# Substitutions in a minibinder against a Lidleunavirus tail protein

Target, the Lidleunavirus tail protein (possibly a single domain of it): MAVAEDIQQDIVAWILEHKSNPLFLNELDEEQVYSYGVPRNVNGNKLNKIIILIREIAIQPNLYGSNQAQEEVATAQVQFFYPNESDVSPLTDDDGSPVYYDYYRDIEKPILDYLHEKKGWSRTLGGGHDLAPDTEQIYSTYHIHTSINYL

Starting minibinder: SEAERVAREIRALMAQPPPDYRGAGRRGWEAVKRSDDVEFIRRVNEVLVALVKETLKAALYRNASNIYFHLIDVEERRRRQ

This is the structural model for those sequences.
Amino acid sequence: MAVAEDIQQDIVAWILEHKSNPLFLNELDEEQVYSYGVPRNVNGNKLNKIIILIREIAIQPNLYGSNQAQEEVATAQVQFFYPNESDVSPLTDDDGSPVYYDYYRDIEKPILDYLHEKKGWSRTLGGGHDLAPDTEQIYSTYHIHTSINYL
Amino acid sequence: SEAERVAREIRALMAQPPPDYRGAGRRGWEAVKRSDDVEFIRRVNEVLVALVKETLKAALYRNASNIYFHLIDVEERRRRQ
């Protein structure tokens, strides 16, 4: 819970910091980053918003050469859910044709790189996009981990 | 200044028929990606952001975005020193 809330706050901070960019994607909304669960009445398709969900998977002791752990390894899951409206971005290619979103390059990678570079979260698993059966949102899932020192 | 030189090169690439959006963006990014000079990075970023606002070209946007995140990273490192 606290680990997921920390990641949520970091992603919210990232969104707020970059919101002044006039080409920032309107679908990114700091209010749609959740650390526990998505409220039942929240649907990215209806809001035209990207839903980011963070969950703690595990906190495990590091047992190297000790009767008691001196640090812990936290693993968290970060999921991105996309609205099923047009995936056309406001951008154009060199010929003036619409450019479709690249979910990984334009959204997922910048956020995950921030978590890695600024907060020490390393990717362990992730990528790929699938269709959520209940909401028909395209989504991706990443697992990230870091060491937590309590001493 | 080096920022003015890079800006002139970017504008020259944009003045070609047709404009070289990808080359202009890449020239800006390559100039700053290894720099820790905040003012230089900011000046180059401002040039590309203005071009993105005028043209909405994806190649310019993606390079300007890389520069913007780099600028934030360099600024944070300097505050810690």

All structures and binding effects described here are computed predictions, not experimental measurements.

## Round 1: R11D/L56K/S65N

How does R11D/L56K/S65N compare with the starting design, which serves as the first baseline?

Result: The variant is more likely to bind, by the model, and becomes the baseline. In the binder's fourth helix, N65 hydrogen-bonds to target N21, where serine had no steady partner. Binder Y68 also settles against target S20 and bonds to the N21 backbone. Loop position 56 keeps its backbone hydrogen bond with target T92, and position 11, in the first helix, stays out of contact. Asparagine's longer reach is a plausible cause, though the three substitutions are not tested separately.

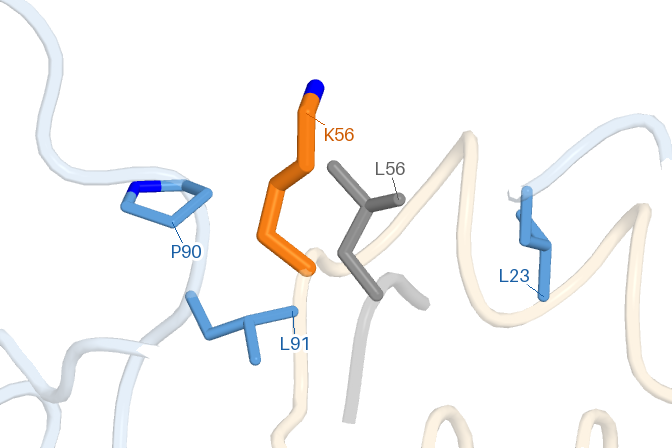
L56K is shown near target L23, P90 and L91, with the old side chain in gray, the new one in orange and target residues in blue. Each close-up shows one of several predicted models, with close polar atoms joined by dashes; the description keeps to bonds found in a majority of the models.

## Round 2: R62T

What does R62T, in the fourth helix, do to the baseline?

Result: It is predicted to boost binding greatly and is carried forward. The arginine formed a salt bridge with target D106 but sat close to the equally positive target R105. Threonine still rests against R105 and hydrogen-bonds to D106, so the gain probably comes from removing repulsion while keeping both partners. Binder Y61 also gains contact with target L25 and a hydrogen bond to the target L23 backbone.

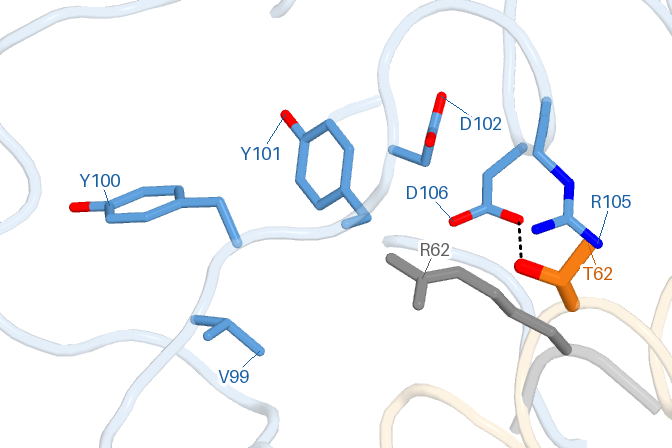
R62T is shown with target residues V99 to D102, R105 and D106.

## Round 3: K53R

Does K53R, in the third helix, matter?

Result: The predicted effect is about neutral, and the baseline stands. The lysine lay against target L23, whereas arginine only grazes target P22. Neither uses its charge to contact the target, which may be why the exchange counts for little.

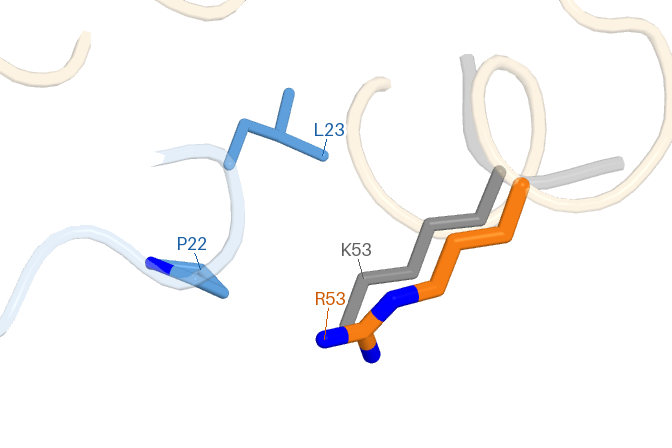
K53R is shown beside target P22 and L23.

## Round 4: A58H

What follows from A58H, near the start of the fourth helix?

Result: The design is less likely to bind, by the model, so alanine stays. Histidine preserves alanine's contact with target L91 and its backbone bond to T92. It also reaches target V99, Y101 and D102, with hydrogen bonds to the D102 backbone and to D106, while binder R22 gains a salt bridge with target D94. However, binder Y61 loses its bond to the target L23 backbone. The contacts do not clearly explain the decline, though the ring may shift how the helix sits.

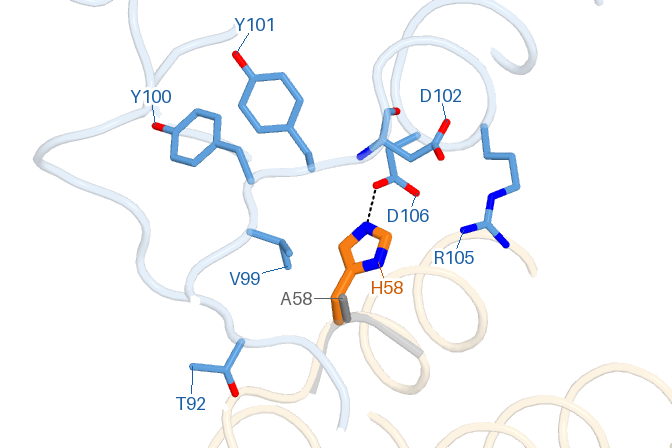
A58H is shown among target T92, V99, Y101, D102 and D106.

## Round 5: F69K

How does the design respond to F69K, farther along the same helix?

Result: The predicted effect is strongly negative, and the substitution is dropped. Phenylalanine nestled against target W14, H18 and P110. Lysine trades these for a salt bridge with target E117. Meanwhile binder D73 loses its salt bridge with target K118, and binder Y68 parts from target P22. A long, positive side chain here seems to unsettle its neighbours.

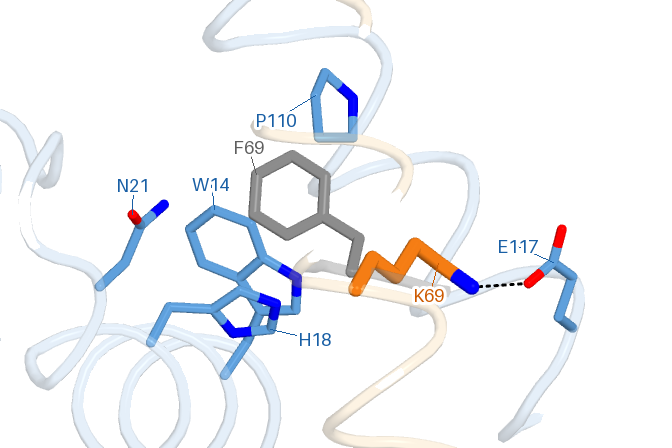
F69K is shown with target W14, H18, P110 and E117.

## Round 6: A7E/Y21H/N65S

What is the outcome of A7E/Y21H/N65S, spread over three helices?

Result: The combination is predicted to diminish binding sharply and is discarded. No reliable bound structure emerges. In the baseline, binder A7 has no steady contact, binder Y21 brushes target D94, and binder N65 bonds to target N21. Losing that bond may contribute, but the starting design docks with serine at 65, so the reversal is not a full explanation.

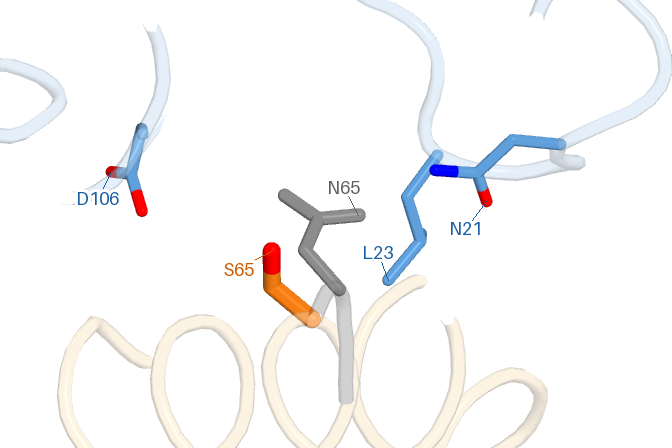
N65S is shown near target N21, L23 and D106.

## Round 7: A64L

What happens with A64L, in the fourth helix?

Result: Binding becomes far less likely, by the model, and A64 is retained. Alanine makes only glancing contact with target L23, and with leucine the binder cannot be placed with confidence. Although leucine chemically suits a hydrophobic neighbour, there may be no room for it.

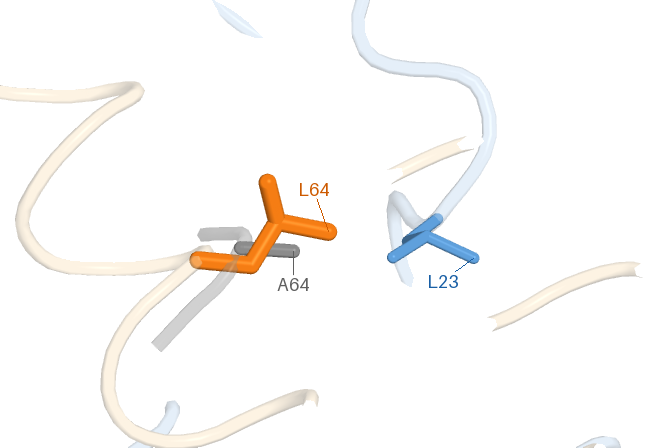
A64L is shown next to target L23.

## Round 8: N65Q

How does N65Q fare?

Result: Its predicted effect is severely negative, so the baseline keeps asparagine. Glutamine offers the same amide group one carbon farther out, yet the complex no longer has a dependable structure. The hydrogen bond to target N21 appears to require the right length as well as the right chemistry.

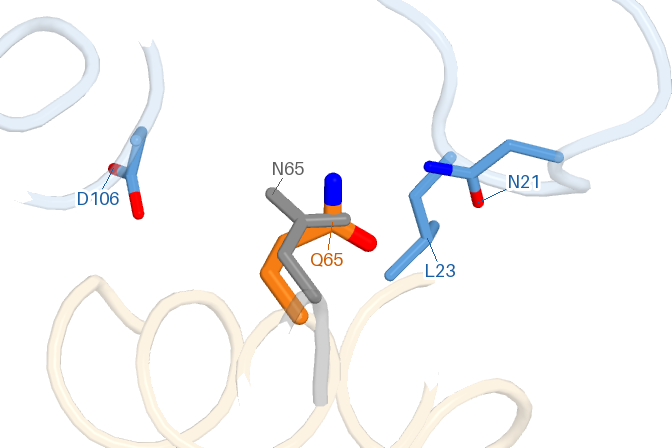
N65Q is shown with target N21, L23 and D106.

## Round 9: K57R/N65K/F69M

What do the substitutions K57R/N65K/F69M do together?

Result: They are predicted to diminish binding greatly, and none is kept. Loop residue K57 had bonded to the target D93 backbone, N65 to target N21, and F69 had lain against target W14, H18 and P110. The variant has no trustworthy docked position. Lysine at 65 is suspect, given the glutamine outcome, but its share cannot be separated from the others.

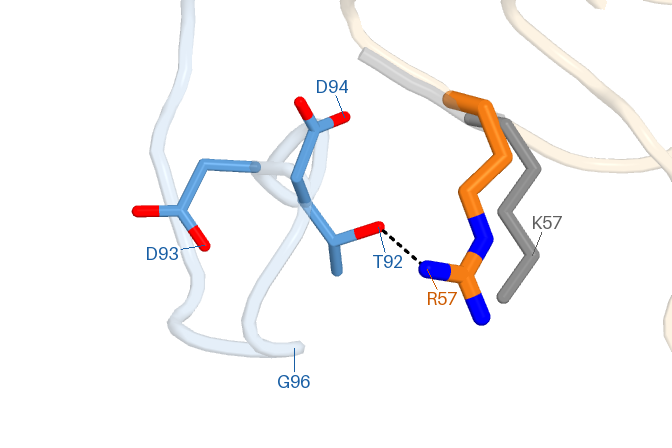
K57R is shown near target T92, D93, D94 and G96.

## Round 10: N65R

What is the effect of N65R on its own?

Result: By the model, this design is much less likely to bind, and it is set aside. Asparagine's bond to target N21 gives way to an unresolved binding arrangement. Arginine's charge could be unwelcome near target R105, but neutral glutamine fares badly too, so excess length is the simpler inference.

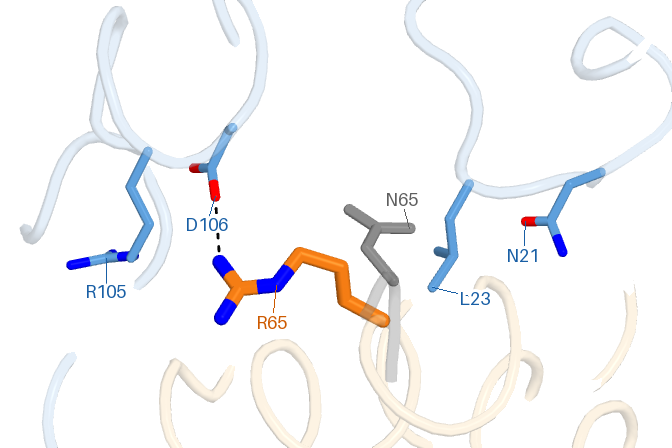
N65R is shown with target N21, L23, R105 and D106.

## Round 11: A64E

Where does A64E leave the design?

Result: The predicted effect is heavily negative, and alanine again remains. Its light touch on target L23 is not replaced by any credible contact, because the binder's placement becomes uncertain. Since hydrophobic leucine and charged glutamate share this outcome, size probably limits position 64.

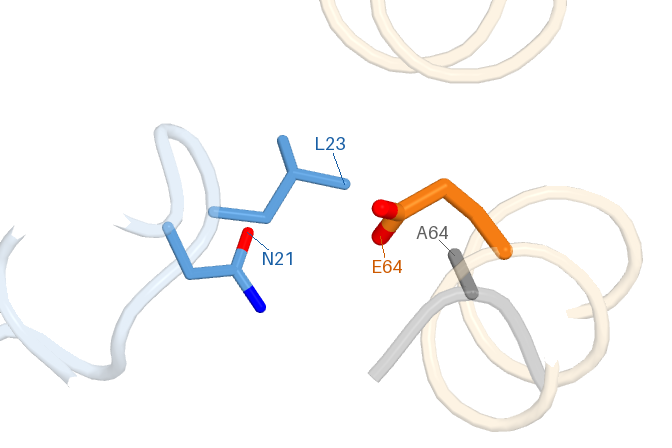
A64E is shown beside target N21 and L23.

## Round 12: F69S

How does F69S compare with the baseline?

Result: It is predicted to boost binding, and the baseline now includes it. Serine gives up the ring's packing against target W14, H18 and P110 and instead hydrogen-bonds to H18. Binder Y68 loses contact with target P22, as it did with F69K, so that loss hardly accounts for the lysine outcome. A short polar group seems to suit this spot better than either a large ring or a long cation.

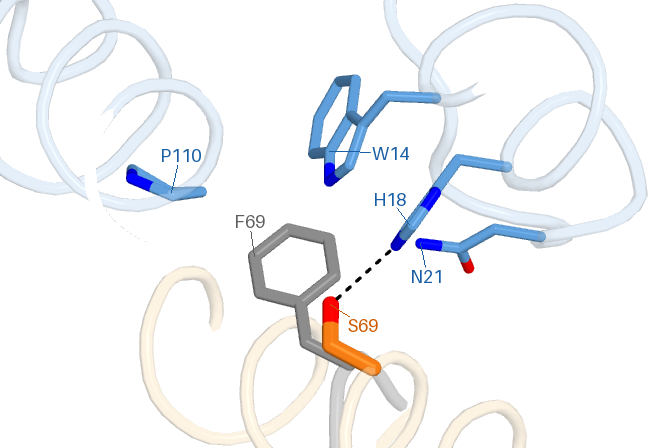
F69S is shown with target W14, H18, N21 and P110.

## Round 13: Y61F

What does Y61F, in the fourth helix, change?

Result: Predicted binding is essentially unchanged, and the baseline keeps tyrosine. Removing the hydroxyl ends the hydrogen bond to the target L23 backbone, but the ring still lies against target L23, L25, L91 and D106. The ring's fit into this largely hydrophobic patch is apparently what counts.

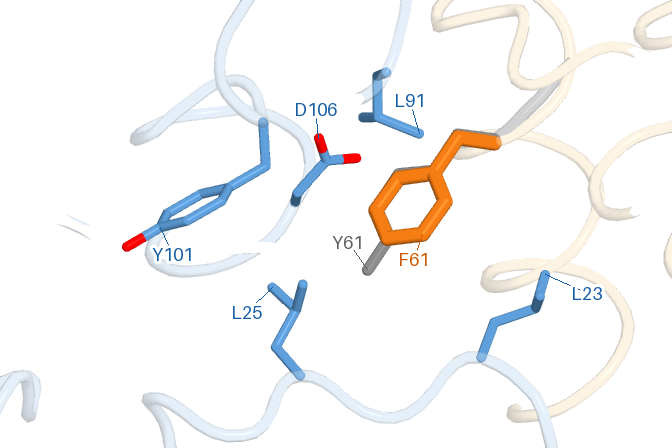
Y61F is shown among target L23, L25, L91, Y101 and D106.

## Round 14: V52L

What comes of V52L, in the third helix?

Result: The variant is far less likely to bind, by the model, so valine stays. Valine sits against target L23, whereas the leucine version yields no convincing complex. Both are hydrophobic, which suggests that leucine's extra length or different branching spoils a close fit.

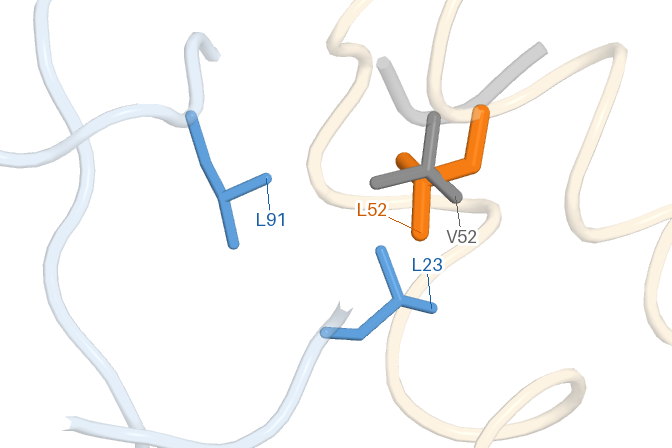
V52L is shown near target L23 and L91.

## Round 15: T55S/I72K/D73E

How does T55S/I72K/D73E perform?

Result: The predicted effect is negative, and the baseline is unaltered. In the third helix, position 55 skims target T92 with either residue. In the fourth, I72 rested on target E17 and H18, but lysine keeps only E17. Binder D73 formed a salt bridge with target K118; glutamate loses it while remaining near the like-charged target E117. Either loss could be responsible.

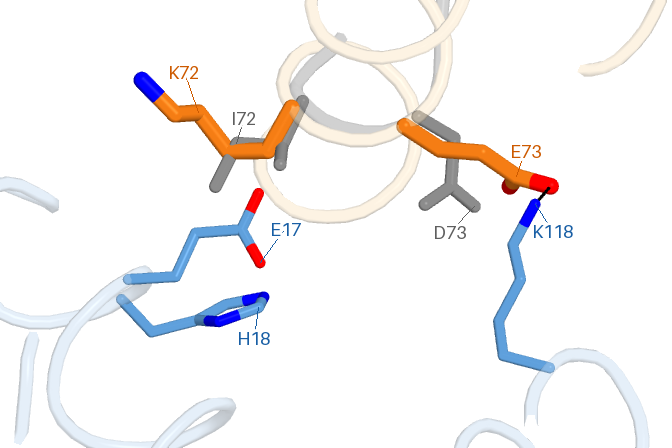
I72K and D73E are shown with target E17, H18 and K118.

## Round 16: K57R/A59E

What does K57R/A59E do where the loop meets the fourth helix?

Result: The pair is predicted to diminish binding substantially and is not adopted. K57 had bonded to the target D93 backbone and A59 had grazed target D94, but neither replacement holds a steady contact. Binder K56 gains a salt bridge with target D93, yet K56 and A58 both lose their backbone bonds to target T92, and A58 leaves target L91. Disruption of this backbone pairing probably drives the decline. Glutamate may be repelled by the nearby target aspartates, although neither substitution is tested alone.

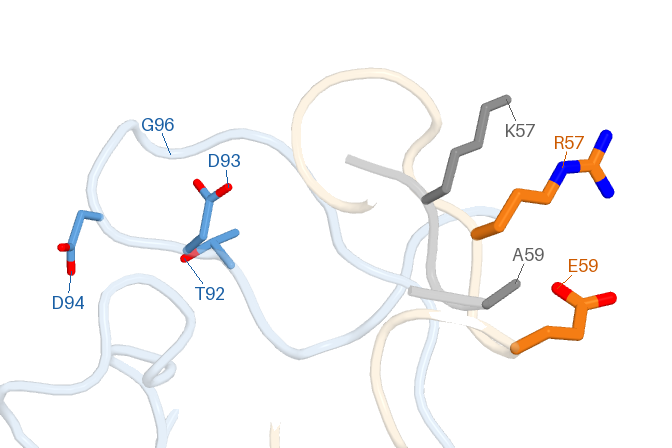
K57R and A59E are shown near target T92, D93, D94 and G96.

## Round 17: Y61F/N66E

What is the outcome of Y61F/N66E, both in the fourth helix?

Result: This design is more likely to bind, by the model, and both substitutions enter the baseline. E66 forms a salt bridge with target R105, where asparagine had no steady contact. F61 again keeps the ring's packing without the hydroxyl bond, and binder K53 loses contact with target L23. Because Y61F alone made little difference on the same baseline, the gain most likely comes from N66E and its charge pairing.

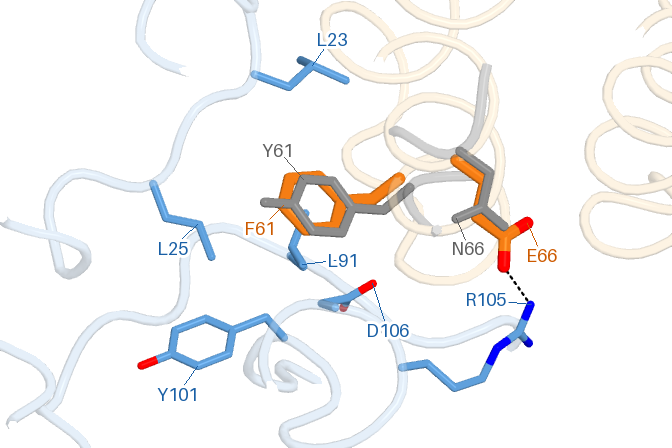
Y61F and N66E are shown with target L23, L25, L91, R105 and D106.

## Round 18: K56E/E66F

How does K56E/E66F affect the design?

Result: Its predicted effect is negative, so K56 and E66 remain. E56 keeps the backbone pairing with target T92, adds a further hydrogen bond there and touches target P90. F66 leans on target R105 but cannot form a salt bridge, and binder Y21 loses contact with target D94. The missing charge pair is a reasonable explanation, though position 56 may also contribute.

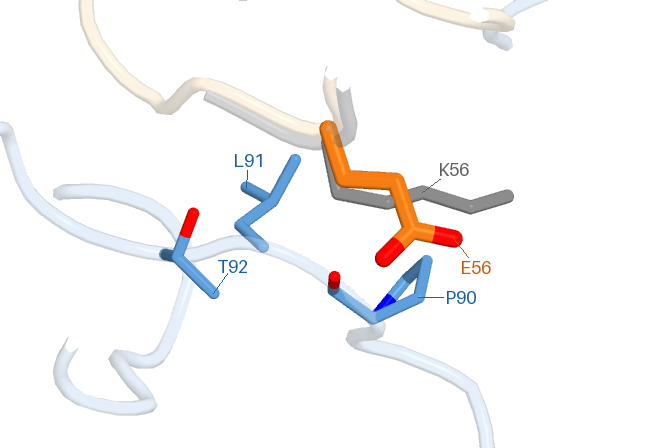
K56E is shown beside target P90, L91 and T92.

## The final design

The best design overall is the round 17 baseline, carrying R11D/L56K/Y61F/R62T/S65N/N66E/F69S. By the model, it is far more likely to bind than the starting design, and its interface is predicted with confidence.

Final sequence: SEAERVAREIDALMAQPPPDYRGAGRRGWEAVKRSDDVEFIRRVNEVLVALVKETKKAALFTNANEIYSHLIDVEERRRRQ

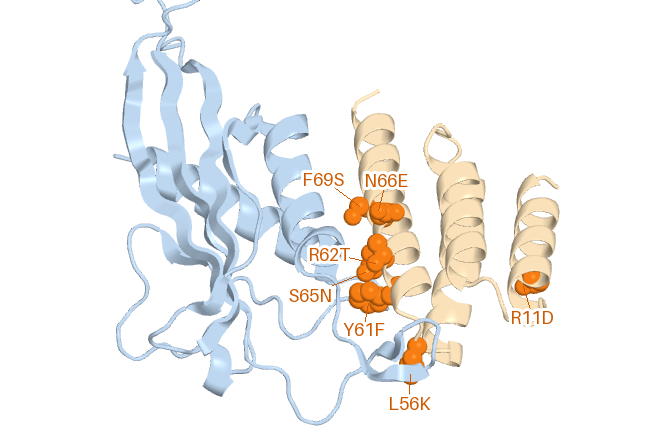
The whole final complex is shown with the target in pale blue, the binder in pale orange and side chains that differ from the start as orange spheres.

## What this target wants from a binder

The predictions favor an interface carried by the binder's fourth helix and the loop before it. The backbones of binder positions 56 and 58 pair with target T92, supported by K57, which bonds to target T92 and D93. Alanine is preferred to histidine at 58.

Around target L23, L25 and L91, the predictions favor closely fitted hydrophobic residues: an aromatic ring at binder position 61, with or without a hydroxyl, valine at 52 and alanine at 64. Larger side chains at 52 and 64 are best avoided, while 53 accepts lysine or arginine.

Near target R105 and D106, the favored binder residues are a small, neutral hydrogen-bonding threonine at 62, in place of arginine, and a negative glutamate at 66. Short polar side chains also suit the neighbouring sites, with asparagine at 65 for target N21 and serine at 69 for target H18. Binder Y68 and I72 pack against H18, and D73 pairs with target K118.

The predictions argue against longer side chains at 65, lysine at 69, and substitutions that disturb the backbone pairing with target T92. Added contacts do not by themselves improve predicted binding, and size and charge appear to matter more.